A glycine, the one residue without a side chain, lay in a loop of the binding site on the bacterial iron-sulfur cluster assembly protein CyaY. The binder was an antibody Fv, numbered here sequentially along each chain. All structures and binding outcomes below came from computation, not measurement.

Target sequence: MTDTEFLDHAEKLLLAVEQGCDRINDTTDADLDAQRSGGMVTITFPNRSQIVINLQKPLHEIWMAAQSGGYHYRLEDGAWKDTKGDGEFFAALTRDASRQSGMPLVFSAS

Starting design: VH: QVQLVQSGAEVKKPGASVKVSCKASGYTITDHSMNWVRQATGQGLEWMGWMLKKRGRTGYAQKFQGRVTMTRNTSISTAYMELSSLRSEDTAVYYCARLSSRRGGKPLYGMDVWGQGTTVTVSS VL: QSVLTQPPSVSAAPGQKVTISCSGSSSDFDLYFIYWYQQLPGTAPKLLIYSNSNRLSGIPDRFSGSKSGTSATLGITGLQTGDEADYYCGTIVASDEPYYVFGGGTKLTVL

This is the structural model for those sequences.
Amino acid sequence: MTDTEFLDHAEKLLLAVEQGCDRINDTTDADLDAQRSGGMVTITFPNRSQIVINLQKPLHEIWMAAQSGGYHYRLEDGAWKDTKGDGEFFAALTRDASRQSGMPLVFSAS
Amino acid sequence: QVQLVQSGAEVKKPGASVKVSCKASGYTITDHSMNWVRQATGQGLEWMGWMLKKRGRTGYAQKFQGRVTMTRNTSISTAYMELSSLRSEDTAVYYCARLSSRRGGKPLYGMDVWGQGTTVTVSS
Amino acid sequence: QSVLTQPPSVSAAPGQKVTISCSGSSSDFDLYFIYWYQQLPGTAPKLLIYSNSNRLSGIPDRFSGSKSGTSATLGITGLQTGDEADYYCGTIVASDEPYYVFGGGTKLTVL
């Protein structure tokens, strides 16, 4: 995978995260604060905890930092898979965002 | 001090509408979502819908889509639930309930304050 | 069908312990935050337990909540006749249009 192909796929992931936060804020009281800075999205929760998602171009990875820990993902067979386990990015984001918000949330690729 | 006081009992005929009011005191009504929950005699609690705190967007249970309207008048700290095309099975006690957002630094999305209930009887 | 299932009734003698279950059928139950409500006869419901296990201020510590796997549990120890009530679990269900749901309720009889 070229750097250009990685950046295109990574941008789609970051947009899906931002769109997910917008939908959640429109349909619940979760009050997520999502800020984008280039290749990074930071989600701040009402309890002041954060989830940080950024691209790592040299590695062709997406990195997620949450209260539960730090995770790295690579695109495999159309899904962003954990480099050290069986997890998938949007399932992991859903789990950690739900826990940090205190409300069940849903994030998905589309 | 936080209190929800509802309008009095109503008797309606099938096909009519009812509008129940819920006056809030002790807090700013736009700081919390308002829920409406009903309970028929001898039955469980049934969630009807909510009005979210921020922009006042409503979400209704599928069963009541097209028949229920939830509104509020913030200048008099009052929420309303209107149910149209009433049937005998709509006979129930109707509650308003505030959704709380936080307790002791922990998130809380439960119904922490309830109105006293409004009995609506639908009979021919 | 759903989302939260409770036994219709439970009973125990004064001073004993009882548990009330609230079972989910969804694989997403792990993500849910379960709330427990008490409804004394002729009154509005009252919130007891929030976010699975946290007691609201003023609720006696003989009331407890827990969640594991696909089930949540309300525990009541040192039963008193005044605990005779209906008990409901409730949660927000995540979806593109989120909604709130209650379990069917459990009648506690203190004999």

That glycine, target Gly102, was covered by heavy-chain Pro107 and Tyr109 and light-chain Phe33. Elsewhere, the heavy chain met target Asp26, Asp29 and Asp31, while the light chain met target Arg23, Arg95 and Arg99.

The first candidate combined heavy-chain Leu52Tyr and Pro107Tyr with light-chain Phe33His and Ser95Asn. It was expected to be a much weaker binder than the starting design. Light-chain Phe33 had rested against target Ser98, Gly102 and Met103, which a smaller, more polar ring may have covered poorly. No reliable pose emerged to test that idea.

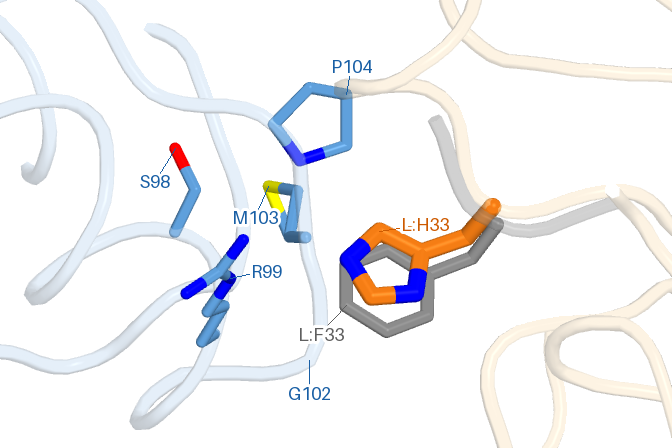
Light-chain Phe33His, laid onto the earlier pose near target Ser98, Gly102 and Met103, with the old side chain gray, the new one orange and target residues blue. Each close-up shows one of several predicted models, with close polar atoms joined by dashes; the discussion ignores those that don't recur across predictions.

Heavy-chain Tyr109Asp came next, with light-chain Asp30Glu and Ile92Glu. The predicted effect was strongly negative, and the antibody could not be placed with confidence. Heavy-chain Tyr109 and light-chain Ile92 had both touched target Met103, so charge probably suited this nonpolar patch badly. The new aspartate may also have repelled target Asp29.

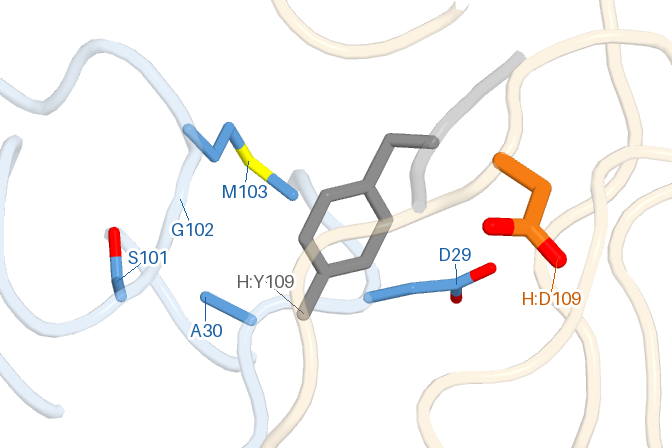
Heavy-chain Tyr109Asp, laid onto the earlier pose near target Asp29, Gly102 and Met103.

With light-chain Phe33Met, Ile92Val and Ser95Thr, the modelled interface deteriorated sharply, leaving no dependable pose. Positions 33 and 92 stayed hydrophobic, which suggested that shape and size also mattered around target Met103.

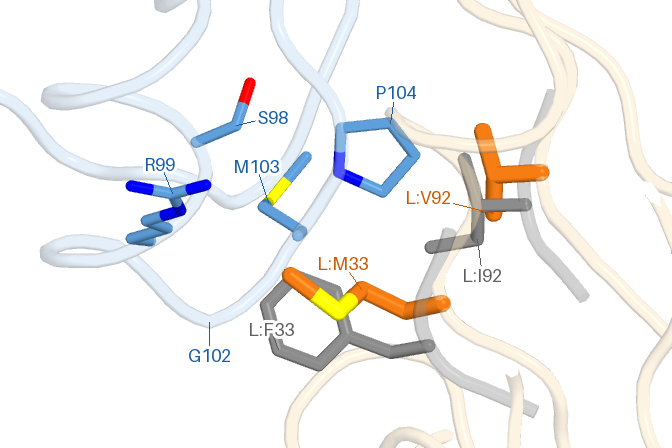
Light-chain Phe33Met and Ile92Val beside target Gly102, Met103 and Pro104.

Heavy-chain Arg57His and Pro107Tyr, together with light-chain Tyr35Leu, were predicted to be helpful. The proline had contacted only target Gly102. The tyrosine also reached target Pro46, Asn47, Gln100 and Ser101, hydrogen bonding to the Asn47 side chain and the backbones of Asn47 and Gln100. This likely outweighed a lost hydrogen bond between heavy-chain Ser33 and target Asp29, though the tyrosine was not tested alone. The other new residues made little contact. All three mutations were carried forward.

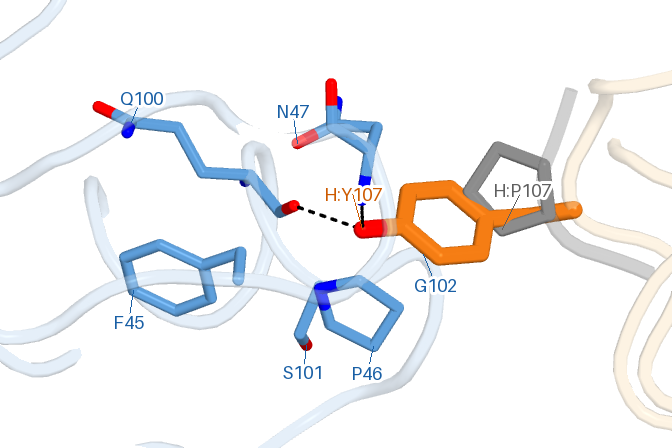
Heavy-chain Pro107Tyr among target Pro46, Asn47, Gln100 and Gly102.

Adding heavy-chain Lys53Asn and Tyr107His and light-chain Phe33Asn had a large negative predicted effect. No trustworthy pose remained. Both aromatic residues over target Gly102 had become smaller and more polar, a plausible cause, although the lysine lying against target Asp29 had changed too.

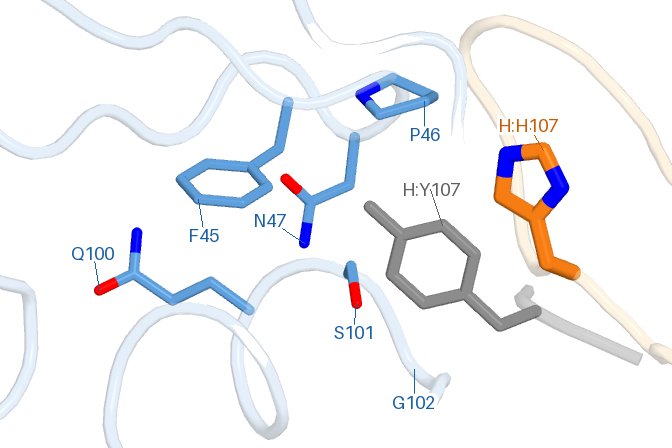
Heavy-chain Tyr107His near target Pro46, Asn47 and Gln100.

A candidate bearing heavy-chain Ser100Thr and Arg102Tyr and light-chain Asp30Glu was expected to be a stronger binder, and became the best design so far. Heavy-chain Tyr102 lay against target Pro46 and Asn47, where the arginine had met only Pro46. That broader packing perhaps offset the loss of salt bridges from light-chain position 30 to target Arg99 and from heavy-chain Lys54 to target Asp31. The threonine made no lasting target contact.

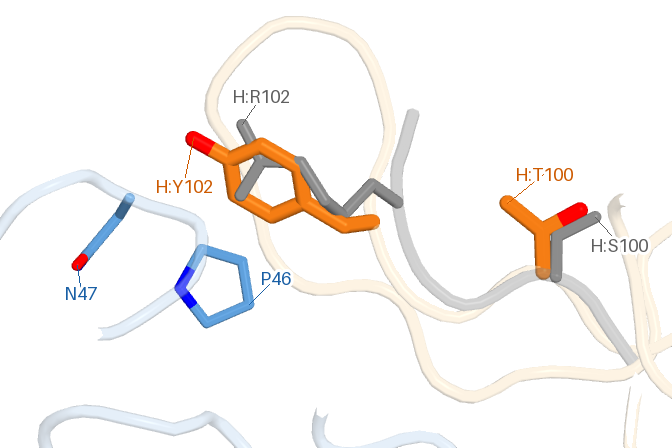
Heavy-chain Arg102Tyr and Ser100Thr with target Pro46 and Asn47.

Heavy-chain Arg55Lys, His57Ile and Tyr107Gly, joined by light-chain Ile92Glu, were predicted to be very harmful. The pose was uncertain, but glycine could not have supplied the tyrosine's packing, nor isoleucine the histidine's hydrogen bond to the backbone of target Asp26. Glutamate again brought charge to a position that had faced target Met103 and Pro104.

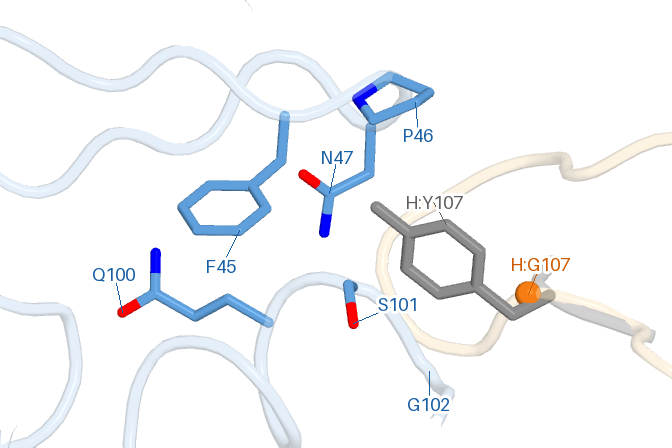
Heavy-chain Tyr107Gly beside target Asn47, Gln100 and Ser101.

Heavy-chain Leu52Tyr and Lys54Phe were paired with light-chain Phe33Arg. The modelled interface deteriorated severely, with no convincing pose. Tyrosine may have crowded the leucine's place on target Thr27, Thr28 and Asp29, while arginine brought positive charge near target Arg99.

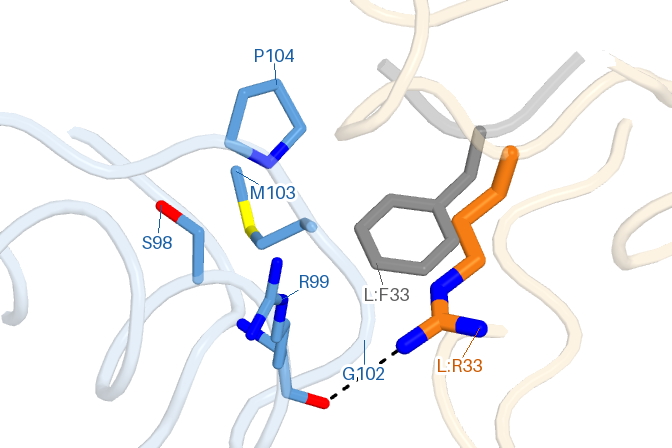
Light-chain Phe33Arg near target Ser98, Arg99 and Gly102.

For heavy-chain Arg55Lys and Tyr102Trp with light-chain Ile92Pro, the predicted effect was strongly negative. Each new residue kept its predecessor's contacts. Elsewhere, however, heavy-chain Tyr107 lost its hydrogen bond to the target Asn47 side chain, heavy-chain Tyr109 lost its bond to the target Asp29 backbone, and light-chain Pro98 left target Thr28. The loops may have shifted.

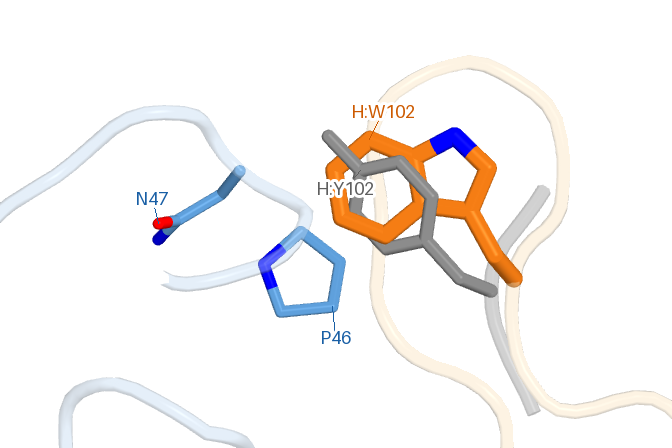
Heavy-chain Tyr102Trp beside target Pro46 and Asn47.

Heavy-chain Leu99Thr and Arg103Tyr were tried with light-chain Glu97Gln and Tyr100Phe. The modelled interface improved, and all four were kept. Only the glutamine reached the target, grazing Thr27, so direct contacts did not explain the gain. Elsewhere, heavy-chain Tyr102 traded packing against target Asn47 for a hydrogen bond to Asp31, and light-chain Leu31 and Pro98 settled against target Ser98 and Thr27, respectively.

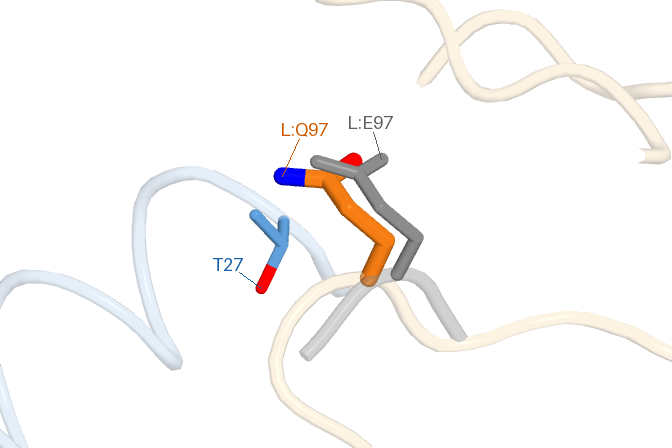
Light-chain Glu97Gln near target Thr27.

The candidate with heavy-chain Trp50Gln and light-chain Leu31Met and Phe33Thr was expected to be a far weaker binder. Light-chain Leu31 and Phe33 had together covered target Arg95, Ser98, Gly102 and Met103, whereas their replacements only skimmed the surface. That loss seemed the likeliest cause, since heavy-chain position 50 merely brushed target Thr27 before and after.

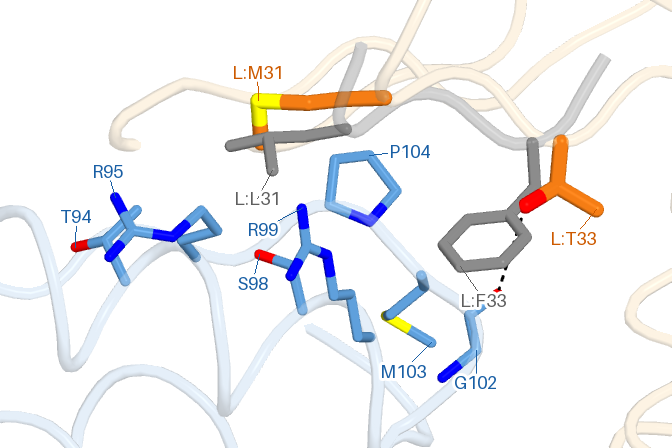
Light-chain Leu31Met and Phe33Thr with target Arg95, Ser98 and Gly102.

Heavy-chain Tyr109Trp with light-chain Glu30Arg and Asp96Glu was predicted to be harmful. Tryptophan kept the tyrosine's packing and added target Ala30, but its hydrogen bond went to the backbone of Ser101 instead of Asp29. In the best design so far, light-chain Glu30 formed a salt bridge with target Arg99, which the charge reversal removed. Heavy-chain Lys53 and Tyr102 also lost their bonds to target Asp31. Any of these changes could have contributed.

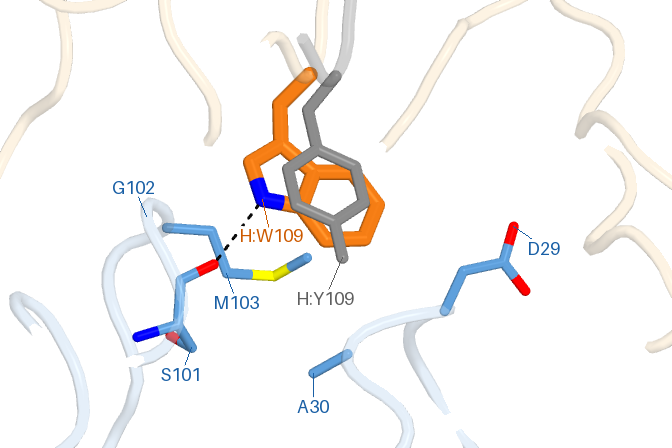
Heavy-chain Tyr109Trp among target Asp29, Ala30, Ser101 and Met103.

Under heavy-chain Trp50Gln and Tyr107Leu and light-chain Phe33Ser, the modelled interface deteriorated greatly. Leucine touched only target Asn47 and Ser101 and made none of the tyrosine's hydrogen bonds, while the new serine scarcely reached target Gly102. Losing both rings probably left too little surface in contact.

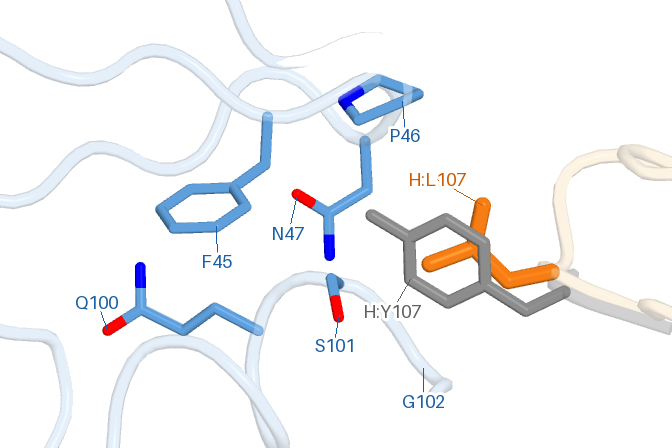
Heavy-chain Tyr107Leu near target Asn47, Ser101 and Gly102.

Heavy-chain Tyr102Arg and Tyr107Gly, along with light-chain Ile92Glu, were predicted to be highly harmful. No reliable pose was found. Likely causes were the removal of both tyrosines from target Pro46, the loss of their hydrogen bonds, and the charge introduced near target Met103.

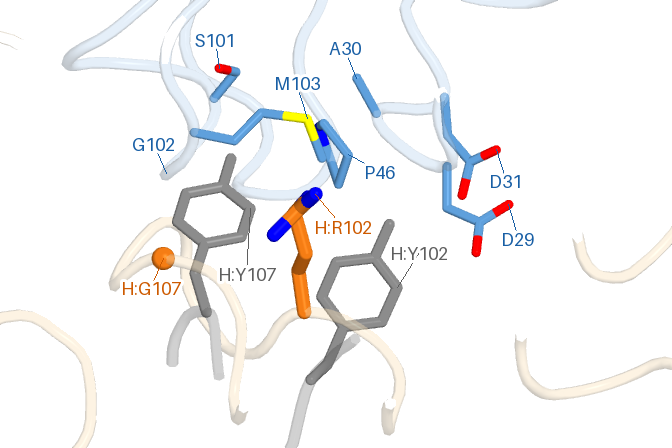
Heavy-chain Tyr107Gly and Tyr102Arg, laid onto the earlier pose near target Asp31, Pro46 and Gly102.

The best design overall carried heavy-chain Arg57His, Leu99Thr, Ser100Thr, Arg102Tyr, Arg103Tyr and Pro107Tyr, plus light-chain Asp30Glu, Tyr35Leu, Glu97Gln and Tyr100Phe. It was expected to be a much stronger binder than the starting design, and its interface was predicted with confidence.

Final design: VH: QVQLVQSGAEVKKPGASVKVSCKASGYTITDHSMNWVRQATGQGLEWMGWMLKKRGHTGYAQKFQGRVTMTRNTSISTAYMELSSLRSEDTAVYYCARTTSYYGGKYLYGMDVWGQGTTVTVSS VL: QSVLTQPPSVSAAPGQKVTISCSGSSSDFELYFILWYQQLPGTAPKLLIYSNSNRLSGIPDRFSGSKSGTSATLGITGLQTGDEADYYCGTIVASDQPYFVFGGGTKLTVL

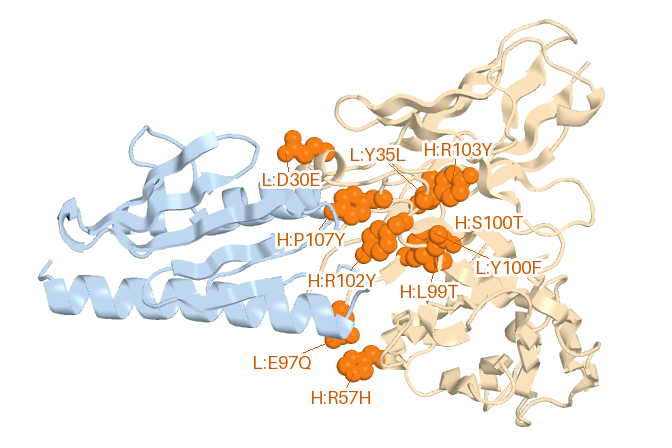
The whole final complex, with the target pale blue, the binder pale orange and side chains that differ from the start as orange spheres.

The predictions favored aromatic and hydrophobic cover over target Gly102, Met103 and Pro104: tyrosines at heavy-chain 107 and 109, phenylalanine at light-chain 33 and isoleucine at light-chain 92. Tyrosine, also favored at heavy-chain 102, seemed to suit this site because it could both pack and hydrogen bond. Around that core, the favored design matched charges, with heavy-chain Lys53 and Arg55 facing target Asp31 and Asp26, and an acidic residue at light-chain 30 facing target Arg99.

Because mutations always came in groups, these preferences remained inferences. The predictions argued against replacing light-chain Phe33 or Ile92, even conservatively, shrinking heavy-chain Tyr107, enlarging heavy-chain Tyr102 or Tyr109 to tryptophan, or placing charge against the target's nonpolar loop.